Nanobody design against a Carnobacterium helix-turn-helix regulator

The surface covered by the binder is mostly helical, with short loops alongside, and it mixes aromatic and aliphatic side chains with polar and charged ones. It belongs to a helix-turn-helix transcriptional regulator from Carnobacterium, and the sequence used here may be one domain of the protein. The binder is a nanobody (VHH) of 112 residues.

Target: MTTFDRIKKLADEHKISIAELERKLEFGNGIIRRWDKQNPASDKIVKVANFFDVTTDYLLGREADNKELTENDLSVLFRLNTDGLSEDKKKKVKEEMTRFMKYVIEDLKDDD

Starting binder: EVQLVESGGGLVQAGGSLRLSCVASGITVSGRFLAWYRQPPGNERDWVATITRKGTHYADSVKGRFTVSRDNAKNTLYLQMNSLEPEDTATYYCWDLATWIWGQGTLVTVSS

Every structure described here, and every gain, loss or tie in binding, is a computed estimate and not a measurement. Residues are numbered sequentially along each chain, without an antibody numbering scheme, and mutations always refer to the binder. Each step modifies the current lead, meaning the best design so far. At first this is the starting binder, which the model cannot place reliably on the target.

Step 1. S30H/G31R/G55R is predicted to bind about as well as the current lead. The mutations put a histidine and an arginine in CDR1 and another arginine in CDR2. The variant has no dependable placement either, so there are no contacts to compare, and the starting binder stays.

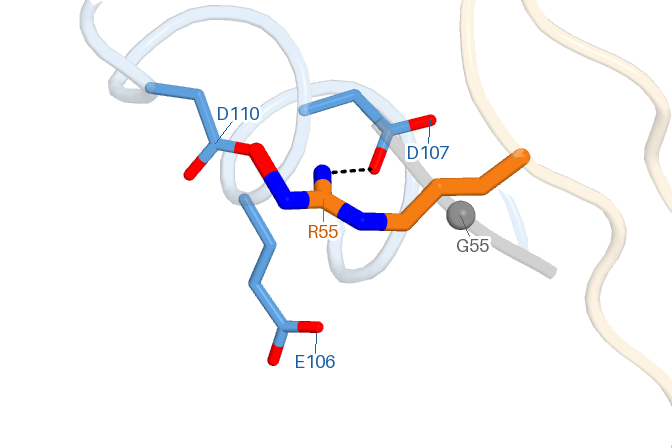
G55R near target E106, D107 and D110, with the old side chain in gray, the new one in orange and target residues in blue. Dashes in these pictures mark polar contacts in a single prediction; a bond that most other predictions lack is treated as absent in the text.

Step 2. In comparison to the current lead, the binder carrying G31R/G55R/A98R shows a large gain in predicted affinity. A defined complex now appears. In CDR3, binder R98 lies against target D53 and V54, forming a salt bridge with D53 and a hydrogen bond to its backbone. Binder R55 forms salt bridges with target D107 and D110, rests on E106 and hydrogen-bonds to the E106 backbone, while binder R31 only grazes target H14. Long, positive side chains plausibly suit these acidic patches, where glycine and alanine offer no charge and little reach. The contrast with step 1 points toward R98, although that variant also carried S30H. All three mutations are carried forward.

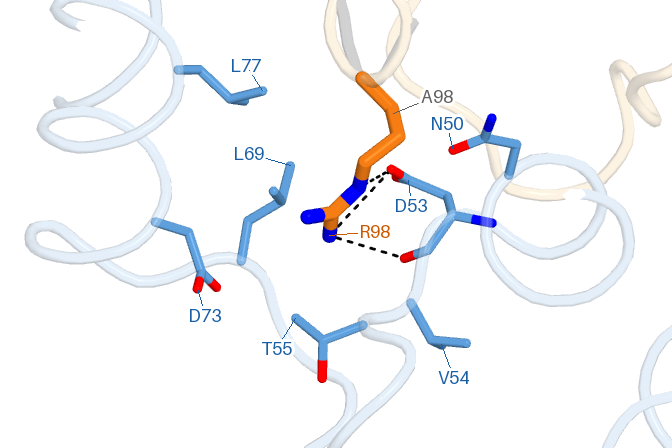
A98R among target residues including N50, D53, V54 and L69, with the old binder laid onto the new pose.

Step 3. By the model's reckoning, the R31G/F33Y/R55G variant is a weaker binder than the current lead. Neither glycine keeps a steady contact, so the salt bridges from binder position 55 disappear. Binder F33 sits against target L69, F100 and V104, whereas tyrosine gives up F100 and hydrogen-bonds to D107. The whole binder shifts, with its T28 and R32 losing their hold on target F51 and N50, respectively. New contacts, including a salt bridge from binder R32 to target D65, apparently do not compensate. A defined complex survives without R31 and R55, which again hints at the importance of R98.

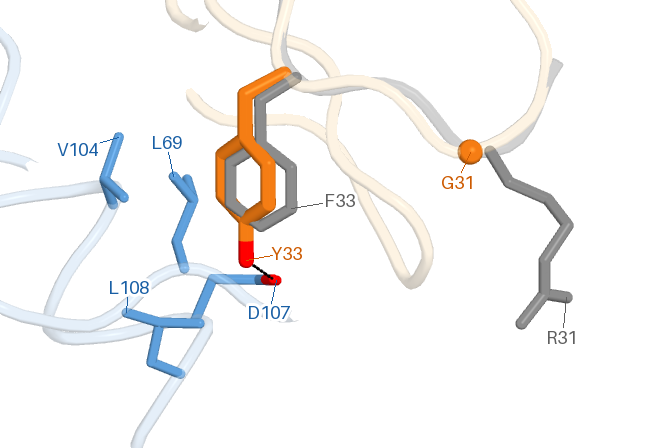
F33Y and R31G with target L69, V104, D107 and L108, the old binder being laid onto the new pose.

Step 4. L97F, a lone CDR3 mutation, seems to hurt predicted binding badly. In the current lead, binder L97 nestles among target L74, L77 and M97, and with phenylalanine the model no longer settles on a complex. Both side chains are hydrophobic, so shape is the likely problem: a rigid ring may not fit the space that a branched leucine fills.

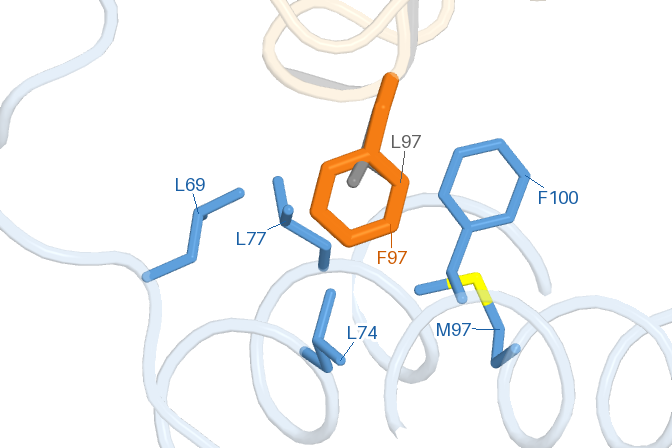
L97F with target L69, L74, L77, M97 and F100, the variant being laid onto the earlier pose.

Step 5. Relative to the current lead, F33S/A35V/R53F makes the nanobody a much poorer binder in the model. No reliable placement remains. Serine removes the ring that binder F33 sets against target L69, F100 and V104, and phenylalanine cannot reproduce the salt bridge from binder R53 to target E68. Valine adds bulk where binder A35 just brushes target F100. Any of these could contribute.

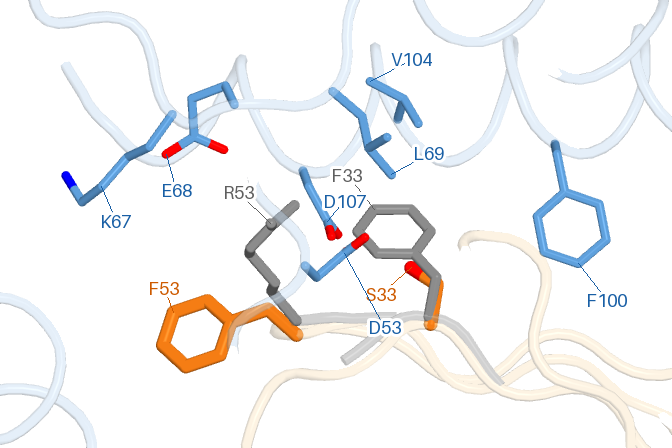
R53F and F33S with target residues including E68, L69, F100 and V104, the variant being laid onto the earlier pose.

Step 6. For S30D/R98A/W100F against the current lead, the prediction is far worse. The variant's position on the target becomes uncertain. In the lead, binder S30 hydrogen-bonds to target H14, binder R98 pairs with target D53, and binder W100 covers target L77, N81, V93 and M97. Alanine cannot form the salt bridge and phenylalanine offers a smaller face than tryptophan, but their effects cannot be separated from that of the new negative charge in CDR1.

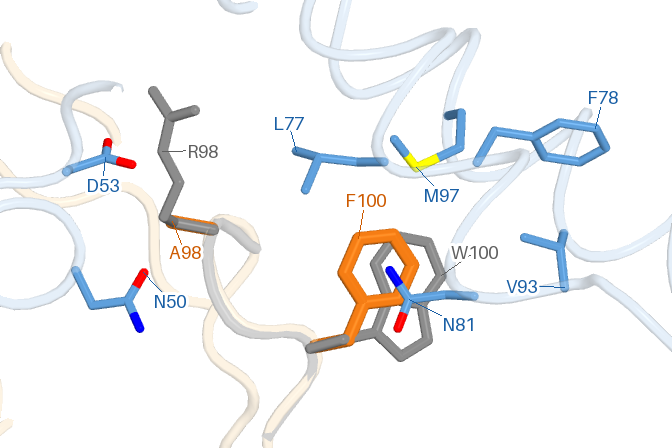
W100F and R98A with target residues including D53, L77, N81 and M97, the variant being laid onto the earlier pose.

Step 7. Compared with the current lead, the binder carrying R32Q/R53G/W100Y shows a large loss of predicted affinity. It has no well-defined binding mode. In the lead, binder R32 hydrogen-bonds to the backbone of target N50 and F51 and lies along D53, while binder R53 pairs with target E68. The variant removes both positive charges from beside acidic residues and also puts a smaller, hydroxyl-bearing ring on the largely hydrophobic patch under binder W100. The loss may be shared among them.

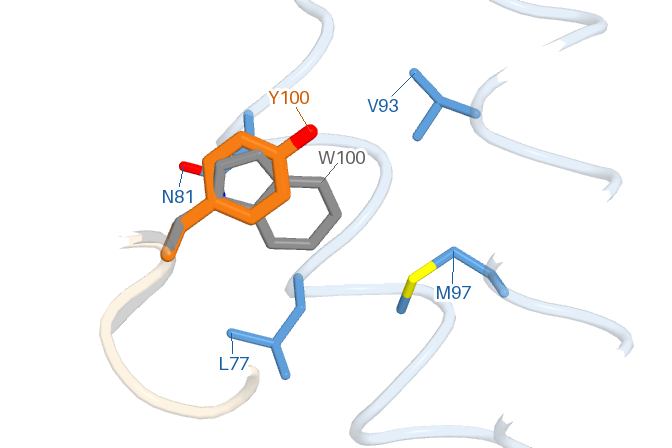
W100Y with target L77, N81, V93 and M97, the variant being laid onto the earlier pose.

Step 8. The model rates F33P/A35S/R98K a far weaker binder than the current lead. It finds no convincing complex. Proline removes the aromatic contact of binder F33 and constrains the CDR1 backbone, while serine puts a hydroxyl near target F100. Lysine keeps the charge that binder R98 presents to target D53, but lacks arginine's flat group of hydrogen-bond donors. With the other mutations present, this is not a clean test of lysine.

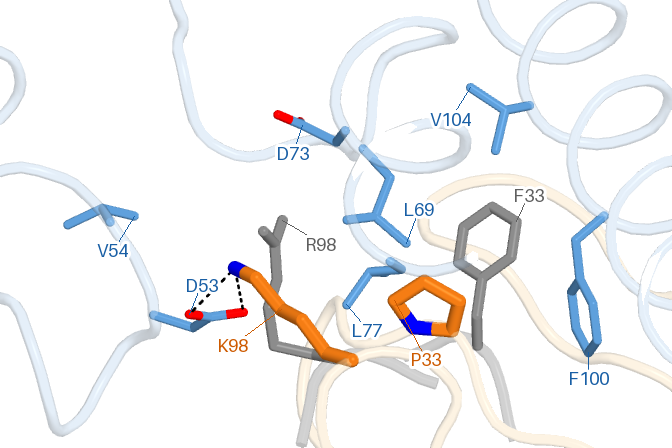
R98K and F33P with target residues including D53, V54, L69, F100 and V104.

Step 9. R53Q/R55K/R98W looks very harmful to predicted binding. The model cannot dock the variant with confidence. The three arginines it replaces all form salt bridges in the current lead: binder R53 with target E68, R55 with target D107 and D110, and R98 with target D53. Only position 55 stays positive, so a poorer charge match is a reasonable inference, perhaps compounded by the bulk of tryptophan.

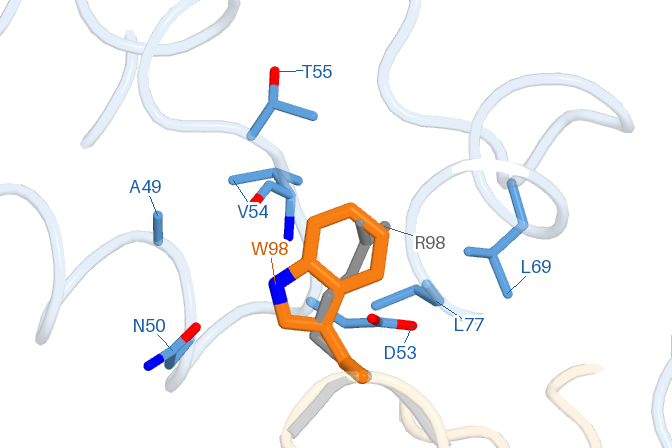
R98W with target residues including N50, D53, V54 and L69, the variant being laid onto the earlier pose.

Step 10. Relative to the current lead, R32I is expected to make the nanobody a much poorer binder. This mutation alone leaves the complex unresolved. Isoleucine has no side-chain donors to replace the hydrogen bonds from binder R32 to the backbone of target N50 and F51, and no charge to complement the neighboring D53. The site appears to need polar reach more than hydrophobic bulk.

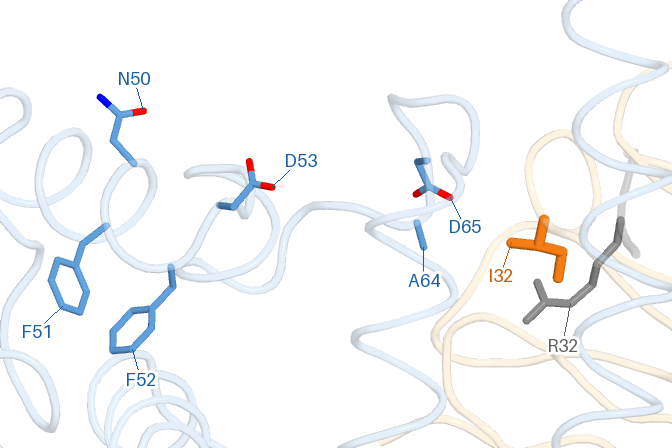
R32I with target residues including N50, F51, F52 and D53.

Step 11. Set against the current lead, I27L/T28L/T99N is predicted to bind better. Binder T28 touches only target F51, whereas leucine spreads across H14, I16, F51 and F52 and keeps the backbone-to-backbone hydrogen bond with F51. A larger nonpolar side chain seems well suited to this aromatic cluster. Binder N99 hydrogen-bonds to target N50, which threonine merely rests against, and binder R32 and R98 also gain contacts with N50. Binder L27 touches the target more lightly than isoleucine does, and a few contacts lapse elsewhere, including binder F33 with target L69. No single mutation can be credited, and all three join the lead.

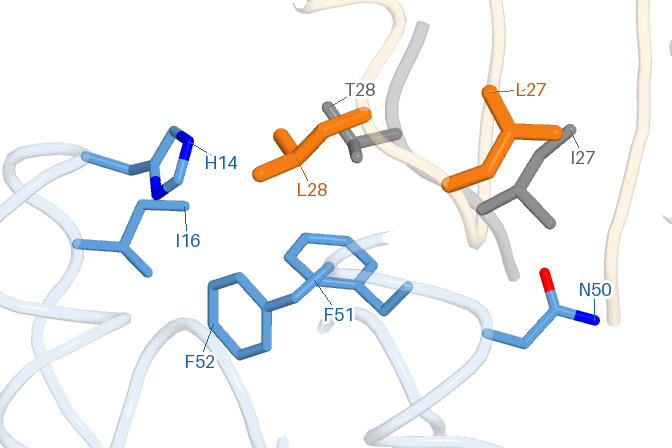
T28L and I27L with target H14, I16, N50, F51 and F52.

Step 12. In comparison to the current lead, the binder carrying G26A/F33W/R53K shows a steep drop in computed affinity. Binder F33 now lies against target L74, V104 and L108. Tryptophan keeps V104 but exchanges the others for L69 and a hydrogen bond to D107, much like the tyrosine of step 3. Binder R53 forms salt bridges with target E68 and D111, whereas lysine turns to target D53, already the partner of binder R98. Position 26 stays peripheral. Binder R31 gains contacts with target H14 and F52, but these apparently do not offset the rearranged packing and charge pairs.

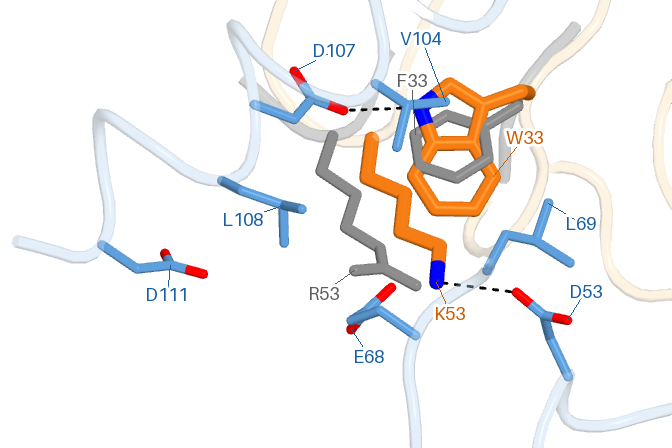
R53K and F33W with target residues including D53, E68, V104, D107 and D111.

Step 13. By the model's reckoning, the S30H variant is a stronger binder than the current lead. Binder S30 hardly reaches target H14 in this lead, while histidine sets its ring against it. The added contact, at the same target residue that binder L28 touches, probably explains the gain. S30H was also part of step 1, where no benefit showed, so it may help only once the rest of the interface holds CDR1 in place. It is carried forward.

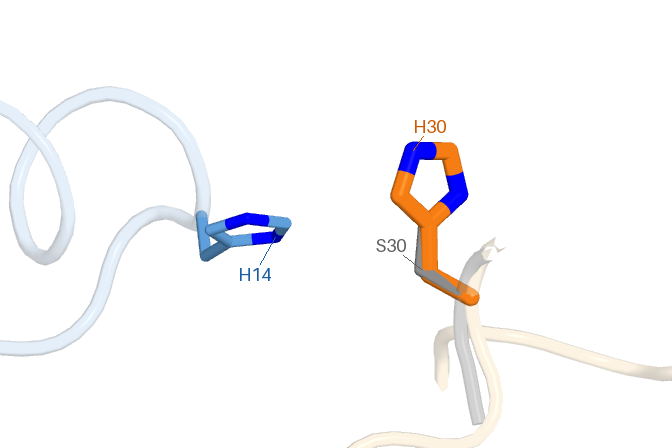
S30H beside target H14.

Step 14. N99S seems to weaken predicted binding sharply. Binder N99 hydrogen-bonds to target N50, and serine makes no lasting contact. The earlier threonine at least rested against N50, so serine may be too small to engage it in either way. The effects spread: binder L28 loses target I16, binder F33 loses target L74, and binder R53 no longer lies against target E68. New contacts from binder H30 and R31 to target H14 do not rescue the variant.

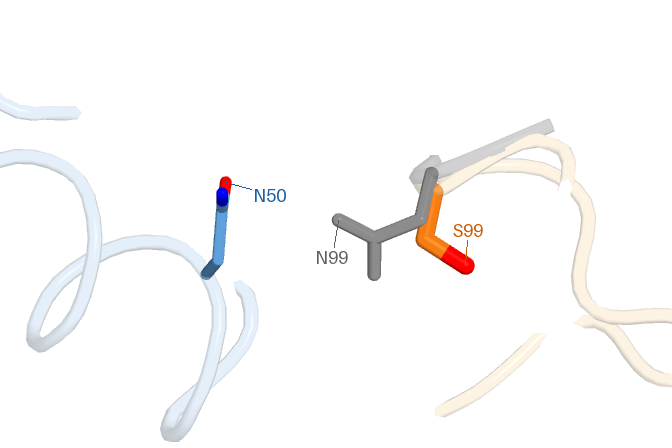
N99S beside target N50.

Step 15. Relative to the current lead, L27G/L34F/R98K gives a far poorer binder in the prediction. No trustworthy complex emerges. Binder L27 and L34 only skim the target, though glycine could loosen CDR1. Binder R98 is heavily engaged, hydrogen-bonding to target N50 and the backbone of A49 and V54, pairing with D53 and leaning on L69. Lysine is unlikely to reproduce that network, which makes it a plausible but unproven cause.

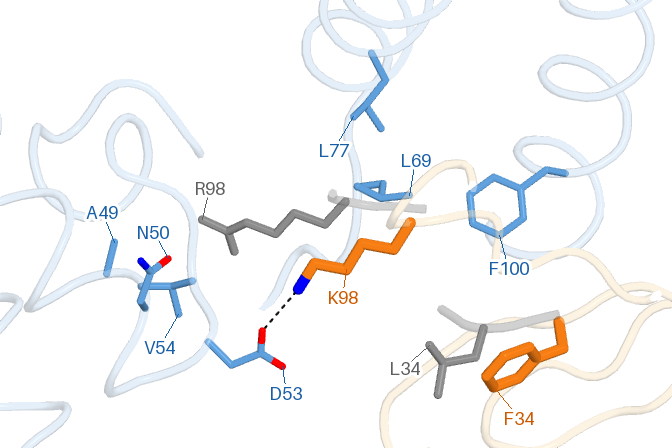
R98K and L34F with target residues including A49, N50, D53, V54 and F100.

Step 16. G26S/L28I/L97F comes out far worse than the current lead in modelled binding. Its placement is again unreliable. Binder L97 here sits among target L74, F100 and M101, and phenylalanine alone was enough to disrupt the complex in step 4. Isoleucine may also fit less well than binder L28 around target F51 and F52, and serine replaces a glycine at the edge of the interface, but neither is tested separately.

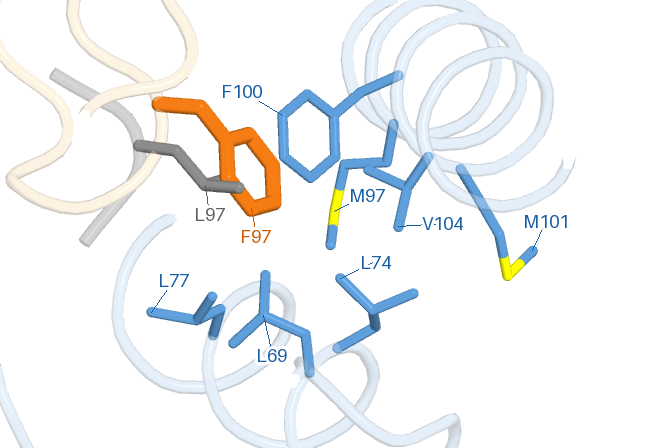
L97F with target residues including L74, L77, M97, F100 and M101.

Step 17. Compared with the current lead, the binder carrying L34F shows essentially no change in predicted affinity. Leucine and phenylalanine both make only glancing contact with target F100, and a salt bridge to target D111 passes from binder K54 to R55. The lead keeps L34. This tolerance suggests that the loss in step 15 comes from L27G, R98K or both.

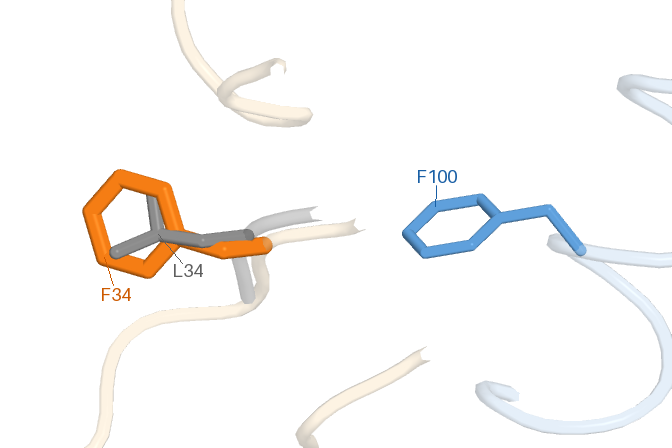
L34F beside target F100.

Step 18. In the model's estimate, T50W/H57N/R98S is a much weaker binder than the current lead. The complex is no longer well defined. Tryptophan may crowd target F100, which binder T50 already touches, and asparagine removes the ring that binder H57 lays on target Y103. Serine has neither the length nor the charge for the network that binder R98 forms around target N50 and D53. The individual contributions remain unknown.

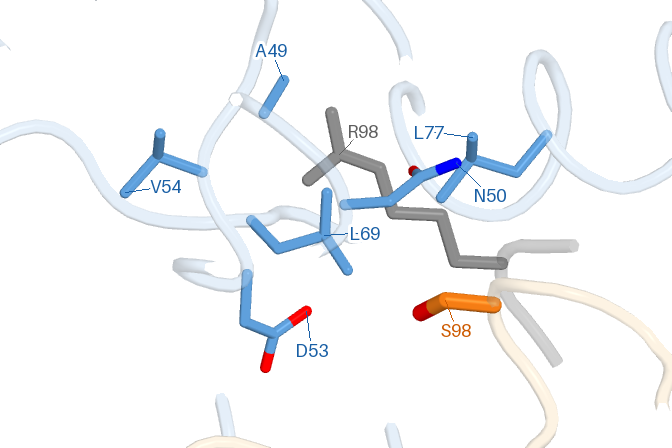
R98S with target residues including A49, N50, D53 and V54, the variant being laid onto the earlier pose.

The best design overall is the lead from step 13, carrying I27L/T28L/S30H/G31R/G55R/A98R/T99N. It is predicted to bind far better than the starting nanobody, with a confidently modelled interface.

Final binder: EVQLVESGGGLVQAGGSLRLSCVASGLLVHRRFLAWYRQPPGNERDWVATITRKRTHYADSVKGRFTVSRDNAKNTLYLQMNSLEPEDTATYYCWDLRNWIWGQGTLVTVSS

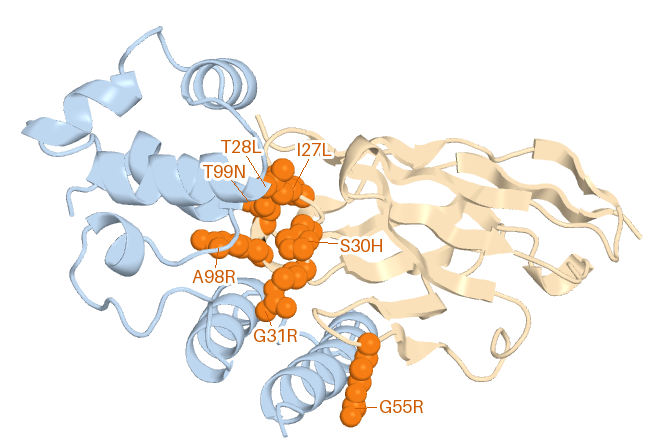
The final complex, with the target in pale blue, the binder in pale orange and side chains that differ from the start as orange spheres.

For this target, the predictions favor a closely fitted hydrophobic center flanked by positive and hydrogen-bonding side chains. Binder F33, W95, L97 and W100 cover the nonpolar face that includes target L74, F78, M97, F100, M101 and V104, helped by framework residues such as binder Y37 and W47. Binder position 97 prefers leucine to phenylalanine. Every variant that replaces binder F33 or W100 is predicted to bind less well, though always with other mutations present. At the CDR1 edge, the favored design has leucine at position 28 against target F51 and F52, and histidine at position 30 against target H14.

Around target N50 and D53, the predictions favor arginine at binder positions 32 and 98 and asparagine at 99. Arginines at binder positions 31 and 53 pair with target E68, while binder K54 and R55 meet the acidic tail at target D111 and D110. Lysine never matches arginine in the variants tried, although that swap is never isolated. The clearest things to avoid are a phenylalanine ring at binder position 97, a nonpolar replacement such as isoleucine at 32 and shortening to serine at 99, each of which causes a large predicted loss by itself. Binder position 34 is more forgiving, accepting leucine or phenylalanine about equally.